Designing a minibinder for a Clostridiaceae phage tail assembly chaperone

The target is the phage tail assembly chaperone protein (E, or 41 or 14) from Clostridiaceae.

Target sequence: MARKISVKPVERIELEFADGTKKDILFSAASVATLDEEFDGALKVVSKIQTQPYETGAKIIYAGMKVCDDSITLDEVKALTVEMPFDIIMELIEEFTNNLSKTMNKKDIGAFKKDFIKEILQNMK

Starting binder sequence: DEEAKVEYIRQKIRFMNIQAKFFMRLAKKEGDDDIEELMRLFRRYRKVQVRRAARRLGAEDDVDEFFEEVDEFIDELEEEALDD

Backbone model:
Amino acid sequence: MARKISVKPVERIELEFADGTKKDILFSAASVATLDEEFDGALKVVSKIQTQPYETGAKIIYAGMKVCDDSITLDEVKALTVEMPFDIIMELIEEFTNNLSKTMNKKDIGAFKKDFIKEILQNMK
Amino acid sequence: DEEAKVEYIRQKIRFMNIQAKFFMRLAKKEGDDDIEELMRLFRRYRKVQVRRAARRLGAEDDVDEFFEEVDEFIDELEEEALDD
């Protein structure tokens, strides 16, 4: 079988795990919608990168994987991320936030600033 | 293990760097001076969190090194924004 060359459409990311399992990630408007529908919202999730990095990472990766495989669950993704190198989790979070920033308008930016200030105040003592 | 404690704190700094990059991308998109004020607040917040983690883990002797890493990354991001 010829190797699949995924030419954009959109910056699909393929993860290959030690056992040969492959999972695709697509950070798109659909992944943002997943975070908005199943969690407290994409902006709220991103505001917690510093304080809950692994939980945030699992949610972001889940949202991207779900675009490619509607049957995946957050628990499956959490199990996968337990074994992922730290640097890979960081790279995926950064890729998601890069894509998210491209679509934000003034209202979205204002909401993020409010969420982030709230997070800061909750975590400052 | 002392080196494990230091590495944990450096990982925390790297996650904070991701958030700082996100702020900088928003500033470039909007040309918003308010984001610069938030970056200064964020720099202070990062140092509070780093000091707290270092104290909790008994790595306070390395705090100045951690602060320098925090400052250097943010200084680089601010220089990049001025090149807009």

All the structures and binding outcomes here are predictions from modeled complexes, not measurements.

Q: To begin with a basic question, what is the binder's Met16Tyr + Phe22Asn + Lys29Gln predicted to do to affinity?

A: It reduces it sharply, so the starting design remains the current lead. All three positions lie in binder helix 1. Met16 rests against the target's Gln50, Lys29 hydrogen-bonds to the target's backbone, and Phe22 fills a largely greasy patch that includes the target's Val46, Leu100, Met104 and Phe112. The variant has no reliable modeled pose. Small, polar asparagine seems a poor match for that patch, though the other swaps may contribute.

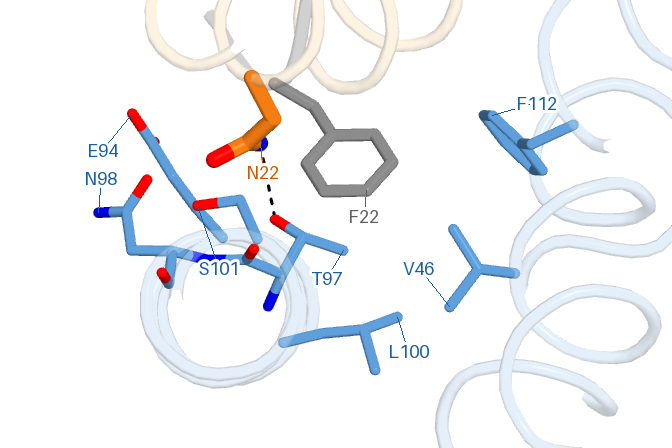
Phe22Asn near the target's Val46, Leu100 and Phe112, with the old side chain gray, the new one orange and target residues blue. Only one of the repeated predictions is pictured each time, with dashes for its possible hydrogen bonds; some don't hold up in repeat predictions, and the text doesn't count them.

Q: Is Leu26Lys + Ile35Val predicted to be a help, a hindrance or neither?

A: A major hindrance. Binder Leu26, one helical turn beyond Phe22, nestles against the target's Ser101, Met104, Ile109 and Phe112, while Ile35 in helix 2 only grazes the target's Ile109. No dependable pose emerges. Putting a charge among nonpolar side chains is a likelier cause than trimming a marginal contact.

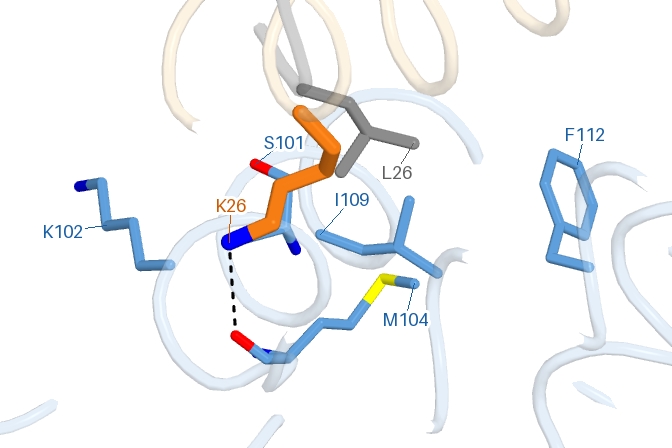
Leu26Lys near the target's Met104, Ile109 and Phe112.

Q: Assume Leu26Val + Glu30Tyr is introduced. Is binding predicted to drop?

A: Yes, it is predicted to drop, and the model cannot place the binder with confidence. Valine keeps position 26 nonpolar, but it is shorter and less comfortable in a helix, so it may not reach the target as leucine does. Binder Glu30, which lies against the target's Ile109, becomes a bulky ring at the same time, so the cause stays open.

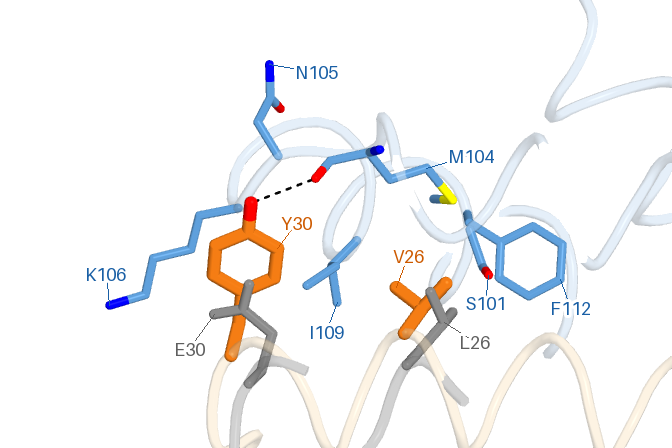
Leu26Val and Glu30Tyr near the target's Met104, Lys106 and Ile109.

Q: Following Phe22Thr + Leu26Val, how does predicted binding compare with the current lead?

A: It is much weaker, with no trustworthy pose. The binder's Phe22 and Leu26 share the target's Met104 and Phe112 as partners. Shrinking both to short, branched side chains probably leaves this nonpolar surface poorly covered.

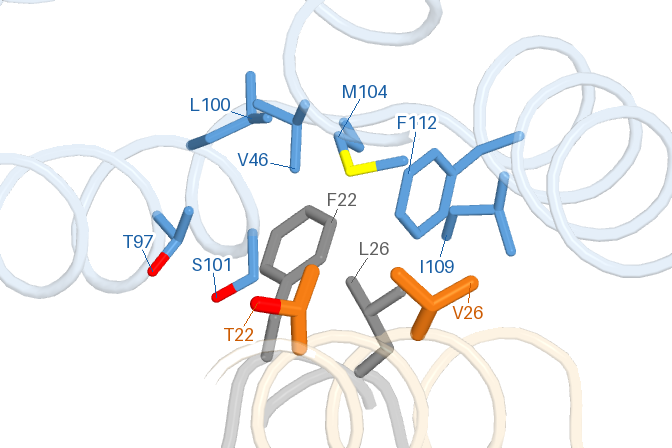
Phe22Thr and Leu26Val near the target's Leu100, Met104 and Phe112.

Q: Is the Phe15Leu + Gln19Lys variant predicted to bind more strongly?

A: Yes, it appears to, and it becomes the current lead. In binder helix 1, Leu15 keeps phenylalanine's contacts with the target's Ile49, Pro53, Phe86 and Met90, giving up Ile93. Gln19 donates a hydrogen bond to the backbone of the target's Val46; Lys19 bonds to that of Ser47 instead, still lies against Phe116, and adds a salt bridge to Glu119. Lysine suits a spot offering both a ring for its carbon chain and an acid for its tip. The new charge pair is a plausible source of the gain, but the swaps are not tested separately.

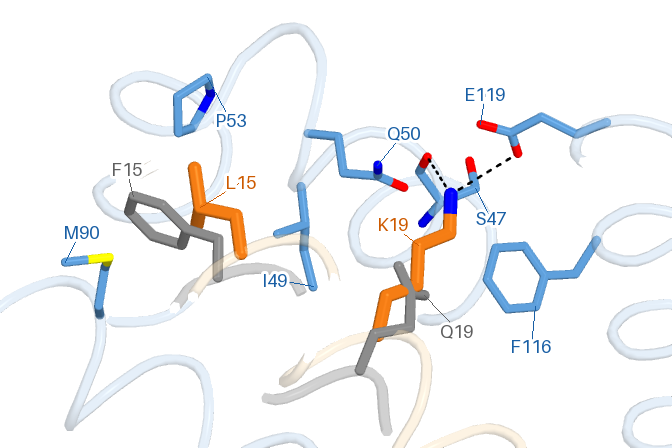
Gln19Lys and Phe15Leu near the target's Ser47, Ile49, Met90, Phe116 and Glu119.

Q: What is Ile18Leu + Arg25Gln + Leu26Tyr expected to do to affinity?

A: It lowers it greatly, leaving no reliable pose. In the current lead, Ile18 of helix 1 touches the target's Met90 and Glu94, and Arg25 hydrogen-bonds to the target's Asn98. Tyrosine may be too large for the space Leu26 occupies, although reshaping position 18 or shortening position 25 could also matter.

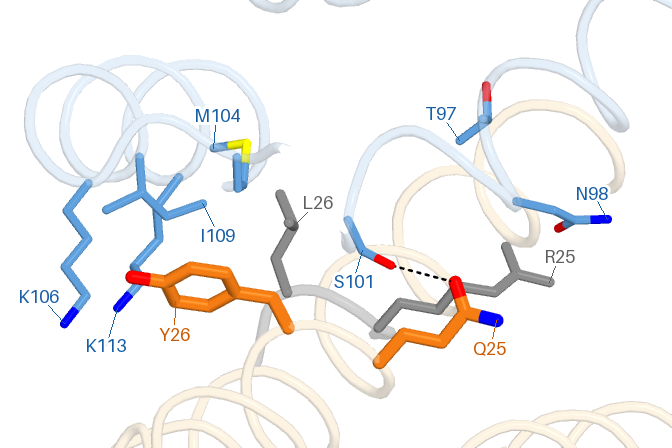
Leu26Tyr and Arg25Gln near the target's Asn98, Ser101, Met104 and Ile109.

Q: What is the predicted verdict on Lys29Arg + Phe42Trp: help, hindrance or neither?

A: Neither, really, so the swaps are not kept. Binder Arg29 preserves lysine's hydrogen bonds to the backbone of the target's Ser101 and Met104, while losing contact with Ile109. In binder helix 2, Trp42 meets the target's Phe116 and Ile120 just as phenylalanine does. Each swap retains its chemical character, which may explain the even result.

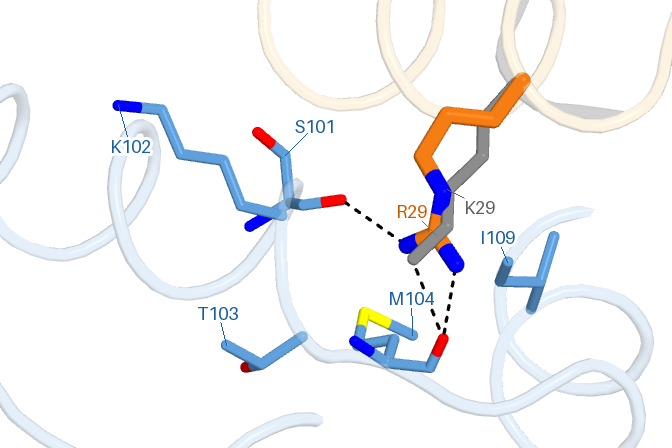
Lys29Arg near the target's Ser101, Met104 and Ile109.

Q: Suppose the binder carries Asp32Glu + Tyr45Leu + Gln49His. Is binding predicted to fall?

A: Yes, steeply. Glu32, in the loop after helix 1, maintains aspartate's salt bridge to the target's Lys113. In binder helix 2, Leu45 still touches the target's Ile120 and Met124 but cannot make tyrosine's hydrogen bond to Gln50. Binder His49 forms no lasting contact, whereas glutamine bonds to the backbone of the target's Asn123. These lost hydrogen bonds probably outweigh the polar contacts gained elsewhere.

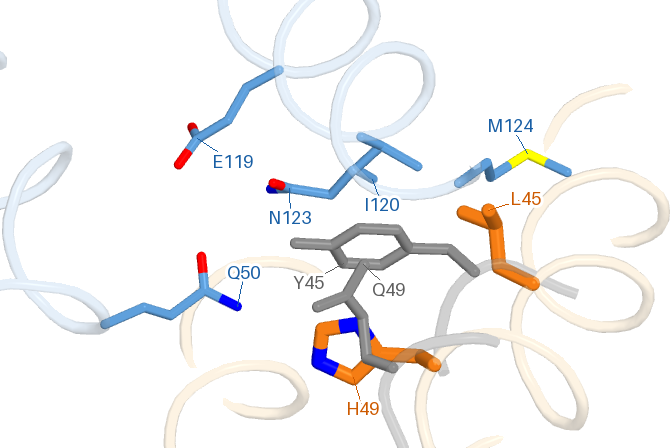
Tyr45Leu and Gln49His near the target's Gln50, Ile120, Asn123 and Met124.

Q: After Gln11Asp + Met16Leu, how does the binder's modeled affinity compare with the current lead?

A: It is comparable, and the current lead stands. Asp11, early in helix 1, keeps the contact with the target's Phe86 and adds Met90, but brings a negative charge close to the target's Asp87. Binder Leu16 rests on the target's Gln50 as methionine does, and the binder's Lys12 and Lys19 gain hydrogen bonds to that residue. The gains and the repulsion may cancel.

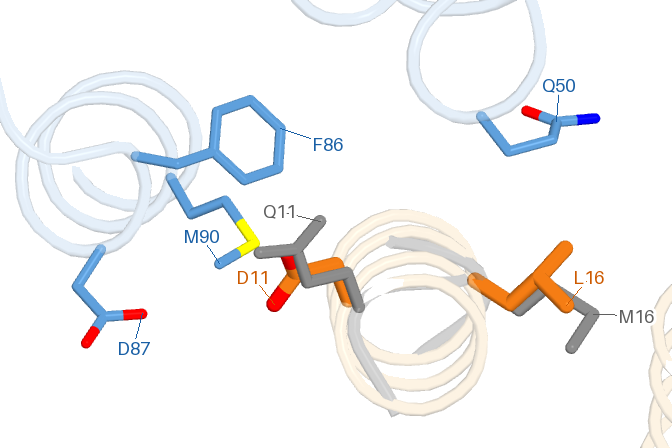
Gln11Asp and Met16Leu near the target's Gln50, Phe86, Asp87 and Met90.

Q: Is the Leu15Phe + Leu41Phe variant predicted to bind more tightly?

A: No, it appears to bind far more weakly, and its pose is uncertain. Binder Leu41, in helix 2, sits against the target's Ile120 and Met124, where a ring could cause crowding. Phe15 is compatible with the starting complex, which casts some suspicion on Phe41, although restoring Phe15 may also undo part of the earlier gain.

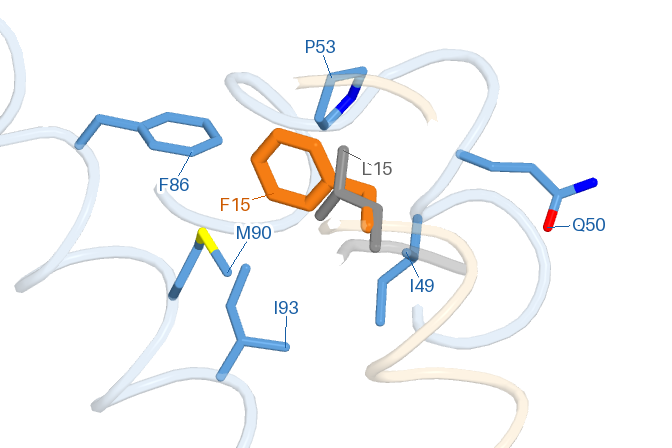
Leu15Phe near the target's Ile49, Pro53, Phe86 and Met90.

Q: What effect is Phe23Gln + Tyr45Leu predicted to have on affinity?

A: It reduces it severely, and no convincing pose remains. Binder Phe23, in helix 1, lies among the target's Phe112, Lys113, Phe116 and Ile117. Glutamine would replace this aromatic packing with a polar amide. Tyr45Leu also appears in an earlier large loss, so Phe23Gln cannot be blamed alone.

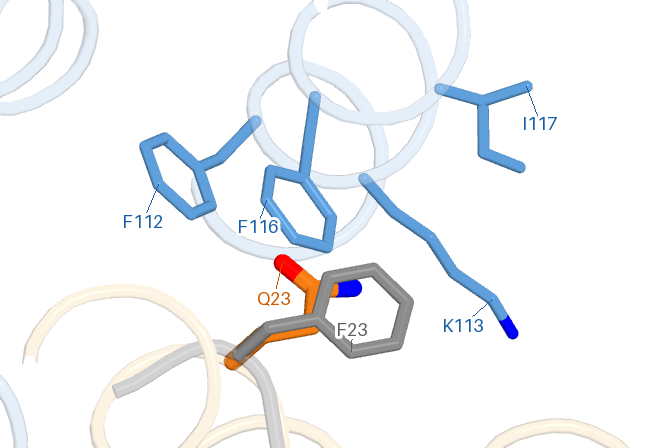
Phe23Gln near the target's Phe112, Lys113, Phe116 and Ile117.

Q: Would Leu26His + Asp32Glu + Arg52Trp be expected to help, hinder or do neither?

A: It is expected to hinder, and strongly; the binder's placement becomes unreliable. Histidine puts a polar ring into Leu26's nonpolar site, and tryptophan replaces Arg52 of helix 2, which hydrogen-bonds to the backbone of the target's Asn123. Either could be costly. Binder Glu32 is less suspect, since it keeps its salt bridge in an earlier variant.

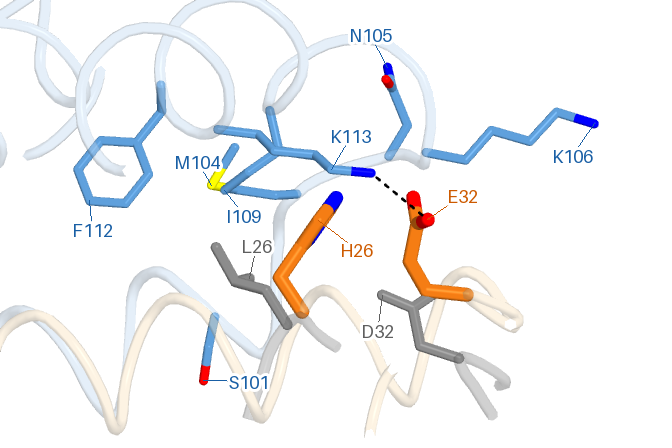
Leu26His and Asp32Glu near the target's Met104, Ile109, Phe112 and Lys113.

Q: Assume Glu36Asp + Leu38His is introduced. Is binding predicted to drop?

A: No, it is predicted to rise, and this variant becomes the current lead. Both positions are in binder helix 2. Position 36 has no lasting target contact before or after, and His38 only brushes the target's Ile117, as leucine does. These contacts do not explain the gain. It may be indirect, since binder Glu30 gains a salt bridge to the target's Lys113 and binder Leu41 now reaches the target's Ile117.

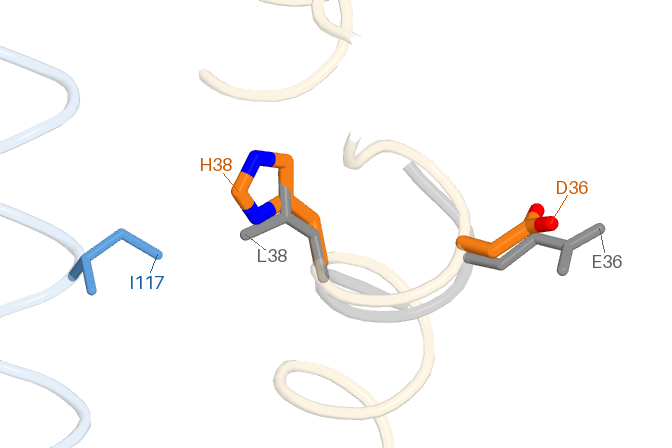
Leu38His and Glu36Asp, with the target's Ile117.

Q: Following Gln11Val + Phe23Glu + Val48Thr, how does predicted binding compare with the current lead?

A: It is far weaker, without a dependable pose. Binder Gln11 touches the target's Phe86, and Val48 in helix 2 only skims the target's Asn123 and Met124. Phe23Glu looks the most disruptive swap, because it would press a charge against the target's Phe112 and Phe116. That reading agrees with the result for the variant containing Phe23Gln.

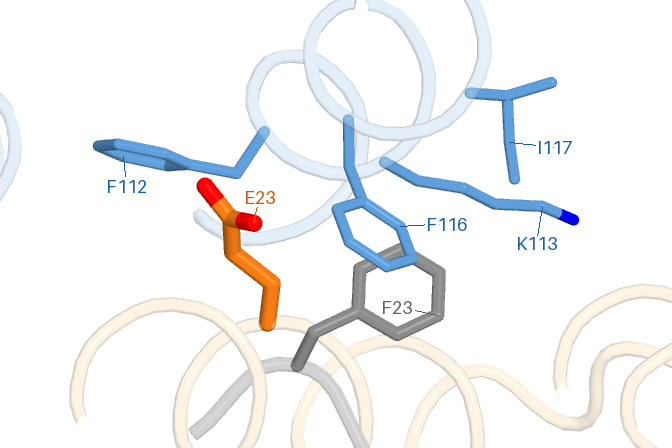
Phe23Glu near the target's Phe112, Lys113, Phe116 and Ile117.

Q: Is the Arg25Tyr + Arg44Met variant predicted to bind more strongly?

A: No, it appears to bind more weakly. Binder Tyr25 leans on the target's Ser101 and Lys102 but loses arginine's hydrogen bond to Asn98. In binder helix 2, Met44 touches the target's Met124 as arginine does, though binder Leu41 loses that contact. The missing hydrogen bond is a reasonable suspect, and removing two positive charges may also play a part.

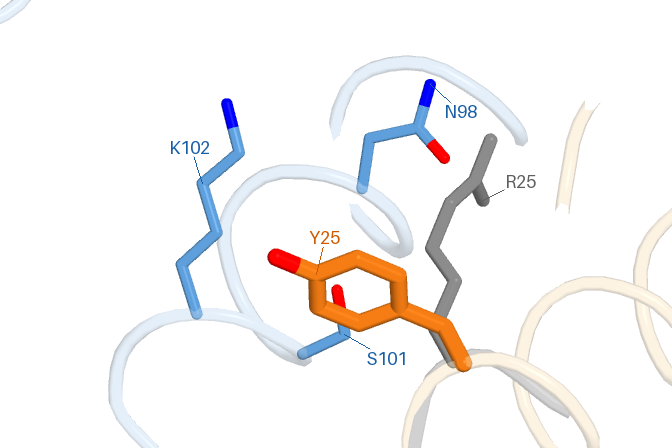
Arg25Tyr near the target's Asn98, Ser101 and Lys102.

Q: What does Leu15His + Asp32Tyr do to predicted affinity?

A: It cuts it heavily, and the model settles on no firm pose. Histidine brings polar atoms to Leu15's greasy site among the target's Ile49, Pro53, Phe86 and Met90. Tyrosine removes the charge that pairs binder Asp32 with the target's Lys113. Either change could account for the loss.

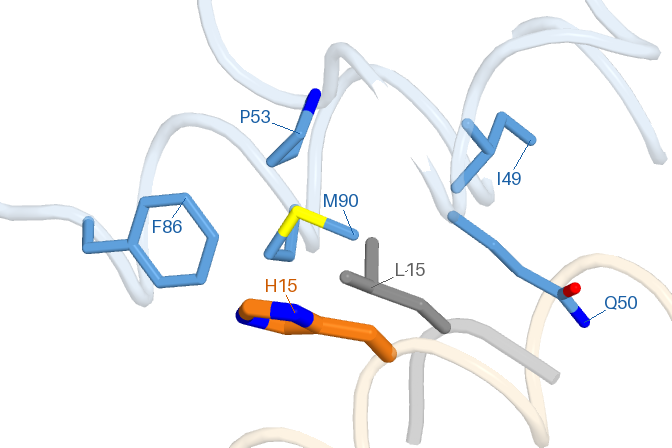
Leu15His near the target's Ile49, Pro53, Phe86 and Met90.

Q: What is the predicted verdict on Gln11Asn + Phe22Met + Ala81Leu: help, hindrance or neither?

A: A help, and the variant becomes the current lead. Binder Asn11 keeps the contact with the target's Phe86. Binder Met22 retains the target's Thr97, Leu100, Met104 and Phe112, releasing Leu43, Val46 and Ser101, while binder Ile18 gains the target's Ile93 and Thr97. Unlike asparagine or threonine, methionine is long and nonpolar, and its flexibility may let helix 1 settle differently. Leu81, in binder helix 3, makes no lasting target contact. No single swap can be credited.

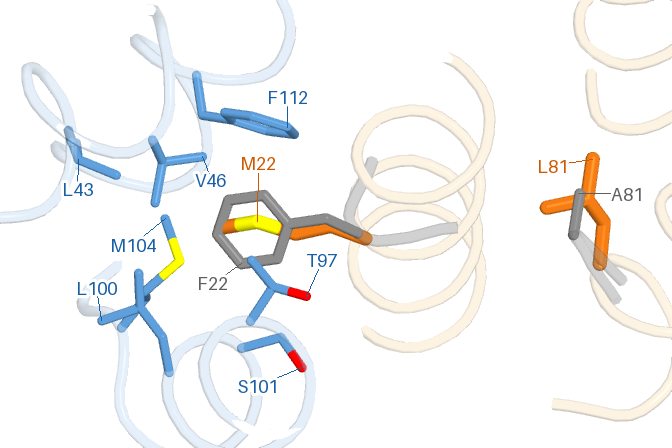
Phe22Met and Ala81Leu, with the target's Thr97, Leu100, Met104 and Phe112.

This last variant is the best overall, with a confidently modeled interface and far better predicted binding than the start. It carries Gln11Asn + Phe15Leu + Gln19Lys + Phe22Met + Glu36Asp + Leu38His + Ala81Leu.

Final binder sequence: DEEAKVEYIRNKIRLMNIKAKMFMRLAKKEGDDDIDEHMRLFRRYRKVQVRRAARRLGAEDDVDEFFEEVDEFIDELEEELLDD

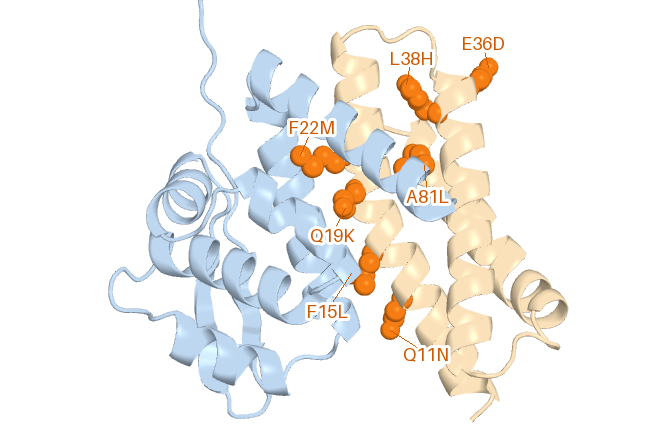
The whole final complex, with the target pale blue, the binder pale orange and side chains that differ from the start as orange spheres.

The predictions favor a nonpolar stripe along binder helix 1: leucine at 15 and isoleucine at 18 around the target's Met90, then methionine at 22, phenylalanine at 23 and leucine at 26 around the target's Phe112. Binder helix 2 supports it with Leu41, an aromatic ring at 42 and Tyr45, all meeting the target's Ile120.

Around this core, they favor binder Lys19 facing the target's Glu119, acidic binder residues at 30 and 32 facing the target's Lys113, and a basic side chain at 29 for the target's backbone. The hydrogen bonds from binder Arg25 and Tyr45 to the target's Asn98 and Gln50 also seem worth keeping.

They argue against polar or charged side chains at binder positions 15, 22 and 23, against a ring at 41, and against every replacement tried for Leu26. Because the swaps always come in groups, these preferences for individual positions remain inferences.